The target was a thioredoxin family protein from an Armatimonadota bacterium, possibly just one domain of it. The site was made mostly of loops, with an exposed hydrophobic patch and positively charged side chains nearby.

The target sequence: MRIEVIEVEPPCKKCKALLENARRAVEEAGLKAEVVKINALSEKAFQKYGLLLVPALDIDGVVVSQGKVLRAGQIAKLLGGKAR

The starting antibody Fv: VH: EVQLQQSGPELVQPGASVKISCKTSGYTFTSFAMHWVKQSHGKSLEWIGGIIPAIGGASYKQSFKDKATLTVDKSSSTAYMELNSLTSEDSAVYYCATELFEYWGQGTLVTVSA VL: DILLTQSPAILSVSPGERVSFSCRASQSIFDSLHWFQQRINGSPRLLIEYASNSASGIPSRFSGSGSGTDFTLTINSVESEDIADYYCQQVLGNPMTFGSGTKLEIK

The two are predicted to dock like this:
């Protein structure tokens, strides 16, 4: 399982929050998932995603949110588990 | 305070081109994308495309790929949209908007005379 | 492209009434829906982001609800300054798309 957090560099407040929440969701769910930061301002990110509202969250190739800070519980639901 | 100040209204002949500016202030221009939106007849809103100022990369709705060209001038924190080969169907108000659509320019009226 | 269908095209209400605007998406967009107000000769004004969160400086009489495909904007007591067009926008898929709008009139 691969989770990509698409953010700006240097990261904004919302970008930092989304990354922390994604890591917490994985840890609390006890999942083996790779959480990776992606620079939205890079050519590679633009080629892969085009224009996304940052911060954005991609789970296994599916963009599940743009421009919003999902809470760890919301992310855990999207990972196929419930975290409480 | 975030502000997006667009260039003034344009009255142009069919077949001409127009370049609309959107000068920004109150935020870091290179950290966020800029969107452009068309509004015909003061009603439907239609996303044209957006640009990432840091790299100059633009993404377009398919129907606008041959109509619009988005550019930036990072030194002046200004985004531009050029519309080419104008027809009466291009008569509209055009807006710039920040990445999350939280701030909009005042709009630029383009009128293509018959 | 994700289609947004707004209904009705026109709402006519009296001051103080509760009014609701409907927006339906052609596929699930989770909560990735914004609501905008546009007064005559004005720019779009963000009212509600992500289905239910009020934008900065928006009066508390405005609220949003819904998820998936069905979304509602509500004004719990309409005021005369609320005369405007209201648009929904989806921000999940590219190209981002807008509904055709609902015009609010005051009787």
């Amino acid at each position: 399982m691969r989770i990509e957090v698409i953010e700006v560099e240097p990261p904004c407040k919302k970008c930092k929050a989304l990354l922390e929440n994604a890591r917490r969701a994985v840890e609390e769910a006890g999942l083996k998932a790779e959480v990776v930061k992606i620079n939205a301002l890079s050519e590679k990110a633009f080629q892969k995603y085009g224009l996304l509202l940052v911060p954005a969250l991609d789970i296994d190739g599916v963009v599940v949110s743009q421009g919003k800070v999902l809470r760890a519980g919301q992310i855990a639901k999207l990972l196929g588990g419930k975290a409480r | 305070e975030v502000q997006l100040q667009q260039s003034g209204p344009e009255l142009v002949q069919p077949g001409a081109s127009v370049k609309i500016s959107c000068k920004t202030s109150g935020y870091t221009f290179t950290s966020f994308a800029m969107h452009w939106v068309k509004q015909s007849h003061g009603k439907s809103l239609e996303w044209i495309g957006g640009i990432i100022p840091a790299i100059g990369g633009a993404s377009y709705k398919q129907s606008f790929k041959d109509k619009a060209t988005l550019t930036v001038d990072k030194s002046s924190s200004t985004a531009y949209m050029e519309l080419n080969s104008l027809t009466s169907e291009d008569s509209a108000v055009y807006y710039c908007a920040t990445e999350l659509f939280e701030y909009w320019g005042q709009g630029t009226l383009v009128t293509v005379s018959a | 492209d994700i289609l947004l269908t707004q209904s009705p095209a026109i709402l006519s209400v009296s001051p103080g009434e509760r009014v609701s605007f409907s927006c339906r998406a052609s596929q699930s967009i989770f909560d990735s829906l914004h609501w905008f107000q546009q007064r005559i000769n004005g720019s779009p004004r963000l009212l509600i982001e992500y289905a239910s969160n009020s934008a900065s400086g928006i009066p508390s009489r405005f609220s949003g609800s819904g998820s998936g495909t069905d979304f509602t904007l509500t004004i719990n007591s309409v005021e005369s300054e609320d005369i405007a067009d209201y648009y929904c926008q989806q921000v999940l898929g590219n190209p981002m798309t807008f509904g055709s709008g609902t015009k609010l009139e005051i009787k």

The structures were computed rather than measured, as was every judgment of whether a swap raised, lowered or preserved binding. Numbering is sequential along each chain; antibody residues carry VH or VL, and unlabelled residues are the target's.

At the start, CDR-H2 lay against Leu41, Glu43, Phe46 and Leu51, while CDR-H3 and CDR-L3 closed around Leu53. The VL loops also reached Gln66, Gly67 and Lys68. Each variant was compared with the parent sequence, meaning the best design up to that point.

## VH I51V + G57V

One would expect the VH I51V + G57V variant to bind about as tightly as the parent sequence. VH position 51 only grazed Leu51, whether as isoleucine or valine. VH Val57 rested on Phe46, which the glycine had hardly reached, but VH Ile52 and VH Ile55 lost their hold on that ring. Packing seemed to have been redistributed, and neither swap was kept.

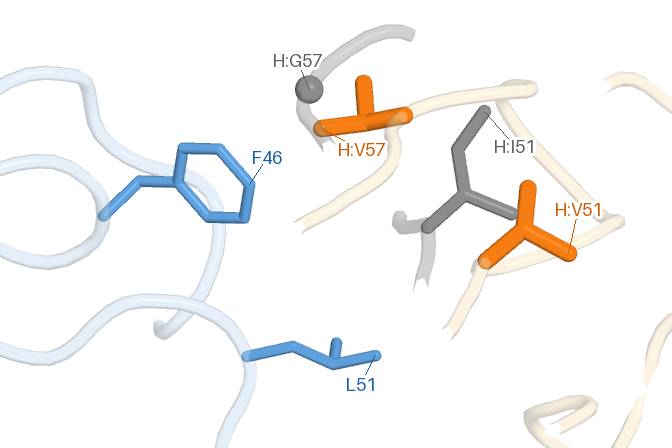
VH G57V + I51V are shown near Phe46 and Leu51, with old side chains gray, new ones orange and target residues blue. In every panel, a dashed line is a polar contact in that particular model; some don't hold up in repeat predictions, and the text doesn't count them.

## VH L100R + VL Y50K

With VH L100R + VL Y50K, predicted binding got far worse. VH Leu100 had packed against Leu53, and VL Tyr50 had hydrogen-bonded to the backbone of Gln66 and Gly67 while leaning on Lys68. The variant could not be placed reliably on the target. Positive charge plausibly suited neither the hydrophobic Leu53 nor the already positive Lys68.

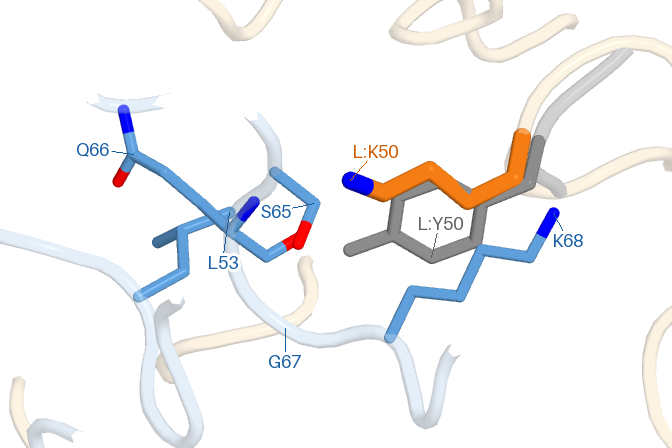
VL Y50K is overlaid on the earlier design's pose, beside Leu53 and the stretch from Ser65 to Lys68.

## VH G50E + E99L

Upon VH G50E + E99L, the complex was predicted to form far less readily, and no dependable binding geometry emerged. VH Gly50 had sat just within reach of Leu51, perhaps leaving little room for a charged side chain. VH Glu99 had hydrogen-bonded to the backbone of Val54, which a leucine side chain cannot do. Either swap could have been responsible.

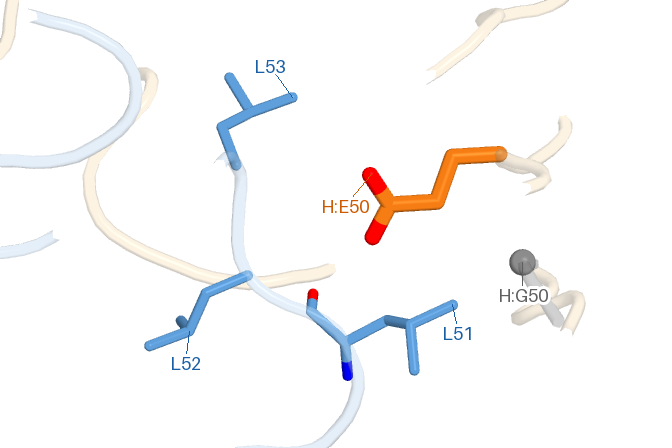
VH G50E is shown with Leu51, Leu52 and Leu53.

## VH G57K + VL Y50N

The VH G57K + VL Y50N change helped predicted binding greatly. VH Lys57 packed on Phe46, presumably through the hydrocarbon part of its side chain. The smaller VL Asn50 gave up the tyrosine's hydrogen bonds to the target backbone but still touched Lys68. Meanwhile VL Ser32 gained a hydrogen bond to that lysine, and VL Asp31 stopped packing against it while keeping its salt bridge. The credit could not be divided, and both swaps entered the parent sequence.

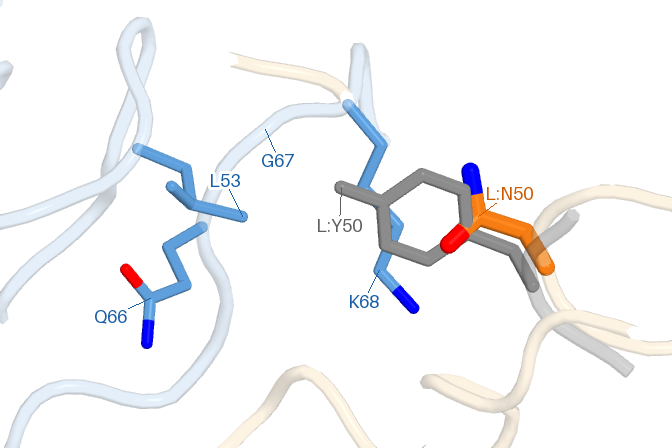
VL Y50N is shown with Leu53, Gln66, Gly67 and Lys68.

## VH F101Y + VL D31S

One would expect the VH F101Y + VL D31S variant to bind far more weakly than the parent sequence. VH Tyr101 made fuller contact with Leu53 than the phenylalanine had. But VL Ser31 could not replace the aspartate's salt bridge to Lys68, and VL Ser32 lost its hydrogen bond there too. VH Ala54 also slipped off Leu41. The loosened grip on Lys68 was a likely cause.

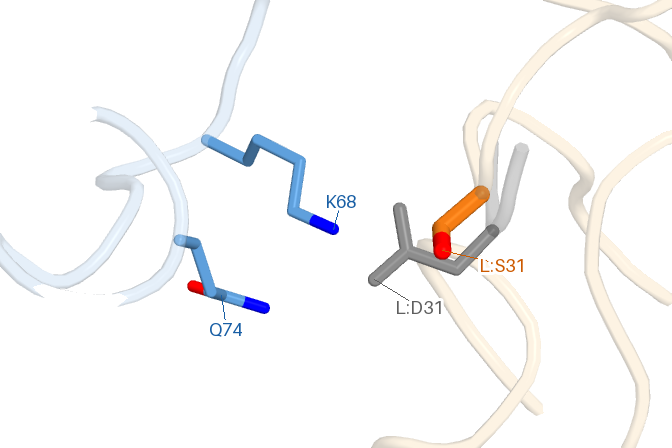
VL D31S is shown with Lys68 and Gln74.

## VH K57F + S59M

Now, when it came to VH K57F + S59M, modelled binding got worse. VH Phe57 touched Glu43 as well as Phe46, and VH Met59 pressed against Phe46, Gly50 and Leu51, which the serine had only brushed. Even VH Phe101 gained packing on Leu53. These contacts did not explain the decline, and the extra hydrophobic bulk was not kept.

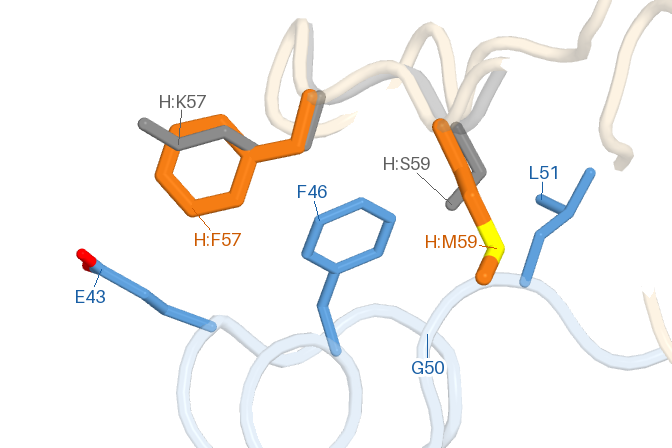
VH S59M + K57F are shown with Glu43, Phe46, Gly50 and Leu51.

## VH I55L + VL N94M

Upon VH I55L + VL N94M, the modelled complex formed about as readily as before. VH Leu55 covered Leu41, Glu43 and Phe46, as the isoleucine had, and added Ser42. VL Met94 traded a hydrogen bond to the backbone of Leu51 for packing on that residue, suggesting the bond was replaceable. VH Lys57 also found a salt bridge to Glu43, but with no net gain the parent sequence stayed.

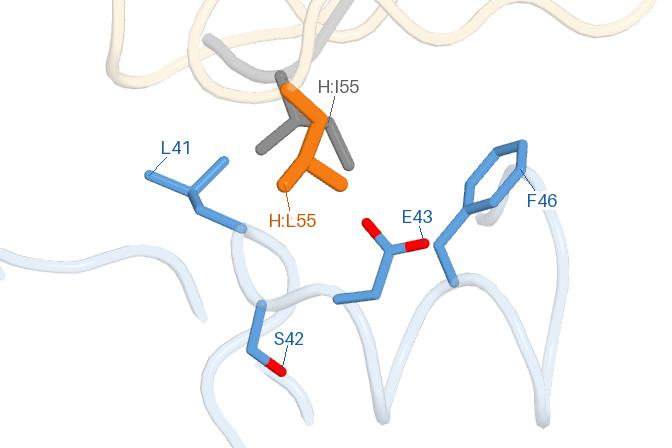
VH I55L is shown with Leu41, Ser42, Glu43 and Phe46.

## VH K57G + VL N94D

The VH K57G + VL N94D change hurt predicted binding. Returning to glycine at VH position 57 removed most of the contact with Phe46. VL Asp94 lost the asparagine's hydrogen bond to the Leu51 backbone and, unlike methionine, offered no lasting contact in exchange. Both losses may have contributed.

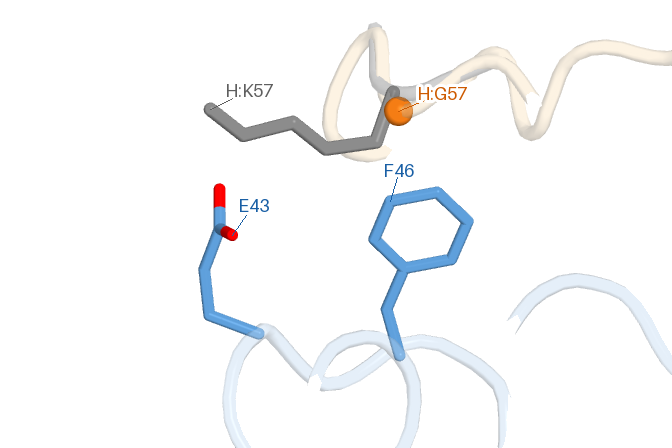
VH K57G is shown with Glu43 and Phe46.

## VH L100M + VL D31T

One would expect the VH L100M + VL D31T variant to bind far more weakly, and its position on the target was uncertain. VH Leu100 had fitted against Leu53 and Gly67; methionine is also hydrophobic, but unbranched and more flexible. Threonine removed the charge with which VL Asp31 had paired with Lys68. That echoed the earlier serine, although neither was tested alone.

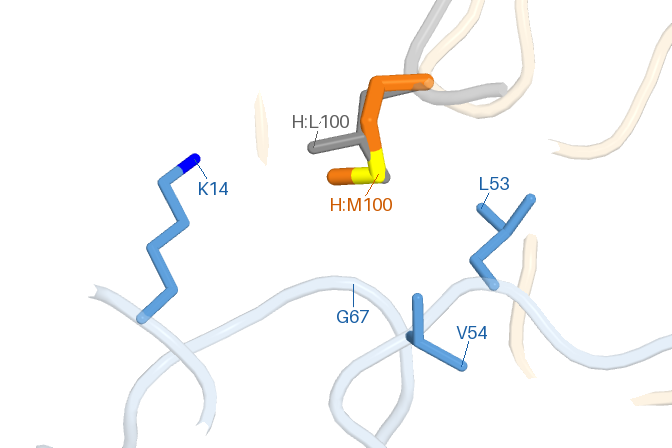
VH L100M is shown with Lys14, Leu53, Val54 and Gly67.

## VL S32P + N50R

For VL S32P + N50R, computed binding got much worse, with no trustworthy model of the complex. Both original residues had engaged Lys68, VL Ser32 by a hydrogen bond and VL Asn50 by packing. Proline removed the hydroxyl and may have distorted the loop. Arginine, like the earlier lysine at VL position 50, probably brought positive charge too close to Lys68.

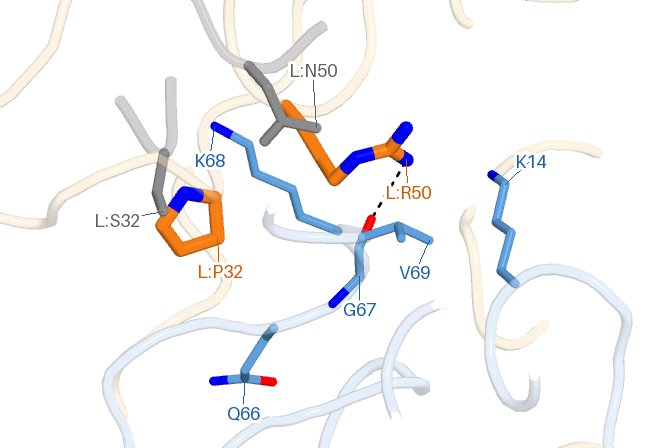
VL N50R + S32P are shown with Lys14, Gln66, Gly67, Lys68 and Val69.

## VH E99L + VL V91I

Upon VH E99L + VL V91I, the complex was expected to form far less readily, and the prediction settled on no clear arrangement. Both original residues had packed on Leu53, with VH Glu99 also bonding to the Val54 backbone and the VL Val91 backbone to Gln66. Isoleucine may have crowded this spot, but the recurrence of VH E99L cast suspicion on the glutamate's lost hydrogen bond.

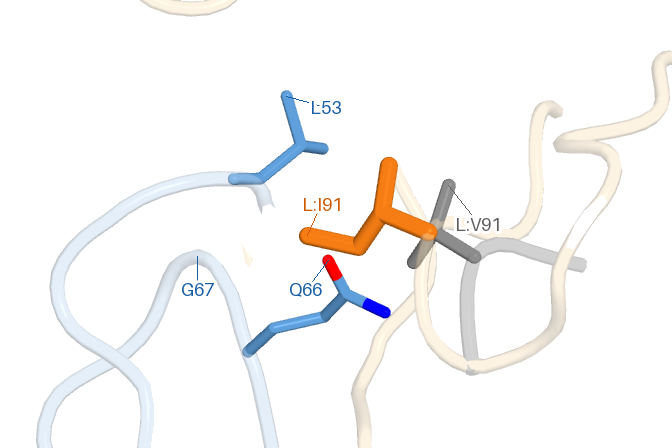
VL V91I is shown with Leu53, Gln66 and Gly67.

## VL S32D + N94I

The VL S32D + N94I change helped modelled binding by a wide margin. Where VL Ser32 had hydrogen-bonded to Lys68, the aspartate formed salt bridges with both Lys68 and Arg84. Arg84 also paired with VL Asp31 and packed against VL Phe30. VL Ile94 gave up the bond to the Leu51 backbone and only skimmed that residue, while VH Ser59 moved into contact with it. Matching acidic side chains to a basic patch seemed the likelier explanation, though it was not isolated. Both swaps joined the parent sequence.

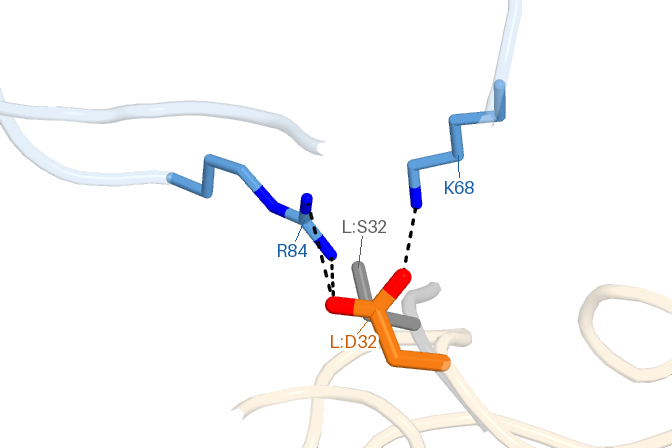
VL S32D is shown with Lys68 and Arg84.

## VH K57E + VL L92N

One would expect the VH K57E + VL L92N variant to bind about as tightly as the new parent sequence. VH Glu57 still packed on Phe46, despite bringing a like charge near Glu43, so positive charge did not appear essential there. VL Asn92 preserved the hydrogen bond to Gln66, which came from the antibody's backbone. VL Asp31 lost its salt bridge to Arg84 without evident cost. Neither swap was carried forward.

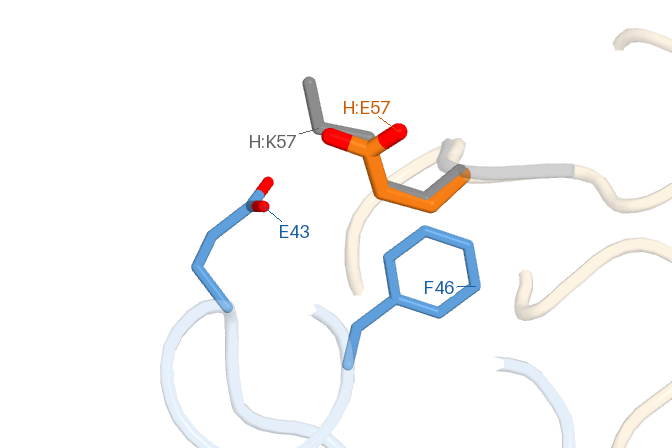
VH K57E is shown with Glu43 and Phe46.

## VH G50P + L100K

When it came to VH G50P + L100K, predicted binding fell sharply, and the antibody had no well-defined placement. Proline replaced a flexible glycine near Leu51, while lysine put a charge where VH Leu100 had packed on Leu53 and Gly67. Every replacement tried at either position had fared badly, suggesting tight steric demands, though each came with a second swap.

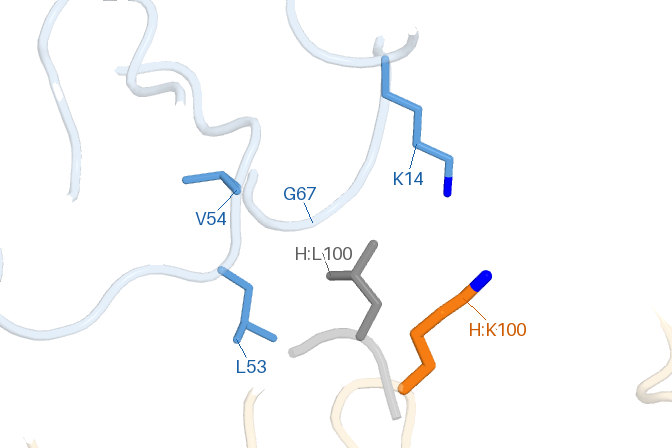
VH L100K is shown with Lys14, Leu53, Val54 and Gly67.

## VH K57W + VL F30D

Upon VH K57W + VL F30D, the complex was computed to form less readily. VH Trp57 spread beyond Phe46 onto Glu43 and Gln47. VL Asp30 gained a salt bridge to Lys68, and VL Glu49 gained one to Lys14. However, Arg84 lost both the packing of VL Phe30 and its pairing with VL Asp31. The cost may have come from uncovering Arg84, or from again placing an aromatic ring at VH position 57.

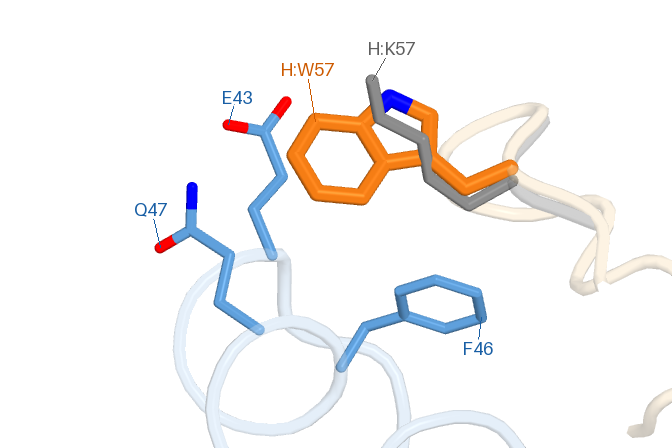
VH K57W is shown with Glu43, Phe46 and Gln47.

## VH A54S + VL G93T

The VH A54S + VL G93T change hurt predicted binding badly. VH Ser54 exchanged the alanine's packing on Leu41 for a hydrogen bond to its backbone. VL Thr93, like the glycine, scarcely met Gln66, and VL Glu49 gained a salt bridge to Lys14. These modest differences did not account for so large a drop, though replacing glycine might have strained CDR-L3.

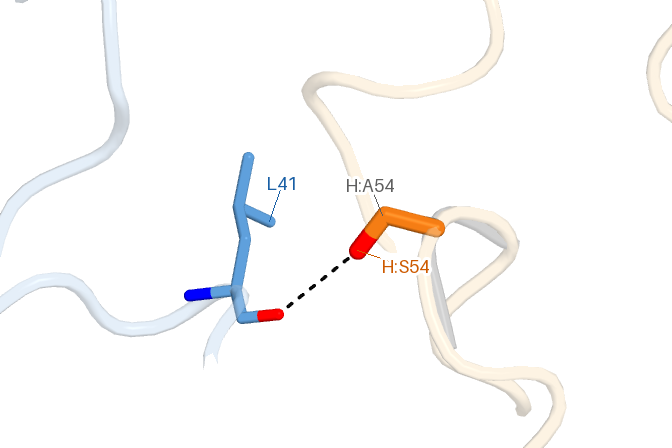
VH A54S is shown with Leu41.

## What the target asked for

The best design overall carried VH G57K and VL S32D + Y50N + N94I. It was predicted to bind far better than the starting antibody, with a confidently modelled interface.

Its sequence: VH: EVQLQQSGPELVQPGASVKISCKTSGYTFTSFAMHWVKQSHGKSLEWIGGIIPAIGKASYKQSFKDKATLTVDKSSSTAYMELNSLTSEDSAVYYCATELFEYWGQGTLVTVSA VL: DILLTQSPAILSVSPGERVSFSCRASQSIFDDLHWFQQRINGSPRLLIENASNSASGIPSRFSGSGSGTDFTLTINSVESEDIADYYCQQVLGIPMTFGSGTKLEIK

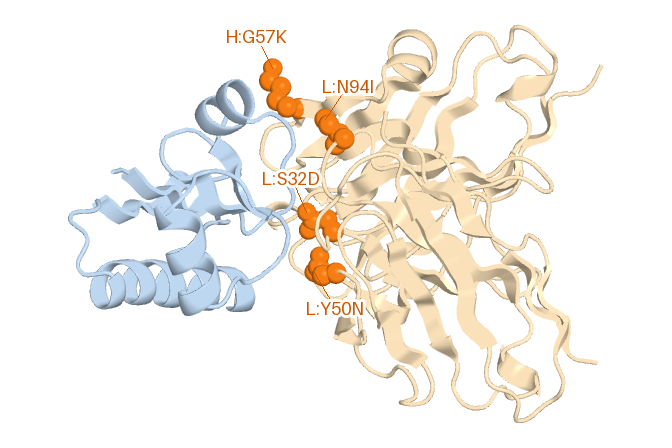
The whole final complex is shown with the target pale blue, the antibody pale orange and the side chains that differ from the start as orange spheres.

Bearing in mind that swaps always came in pairs, the predictions favored a snug hydrophobic cover for Leu53, built from VH Leu100, VL Val91 and VL Met96, with VH Glu99 bonding to the Val54 backbone. Over Leu41, Phe46 and Leu51 they favored the aliphatic side chains of VH Ile52, Ala54 and Ile55, with leucine tolerated at VH position 55. A flexible side chain at VH position 57, lysine or even glutamate, suited Phe46.

Facing Lys68 and Arg84, they favored aspartates at VL positions 31 and 32, flanked by VL Phe30 and the small, neutral VL Asn50. VL position 92, which bonded to Gln66 through its backbone, and VL position 94, which accepted hydrophobic residues, were more forgiving.

The predictions argued against positive charge at VL position 50, aromatic bulk at VH position 57 and removal of the charge from VL Asp31. They also favored leaving VH Glu99, VH Leu100 and the glycines at VH position 50 and VL position 93 untouched.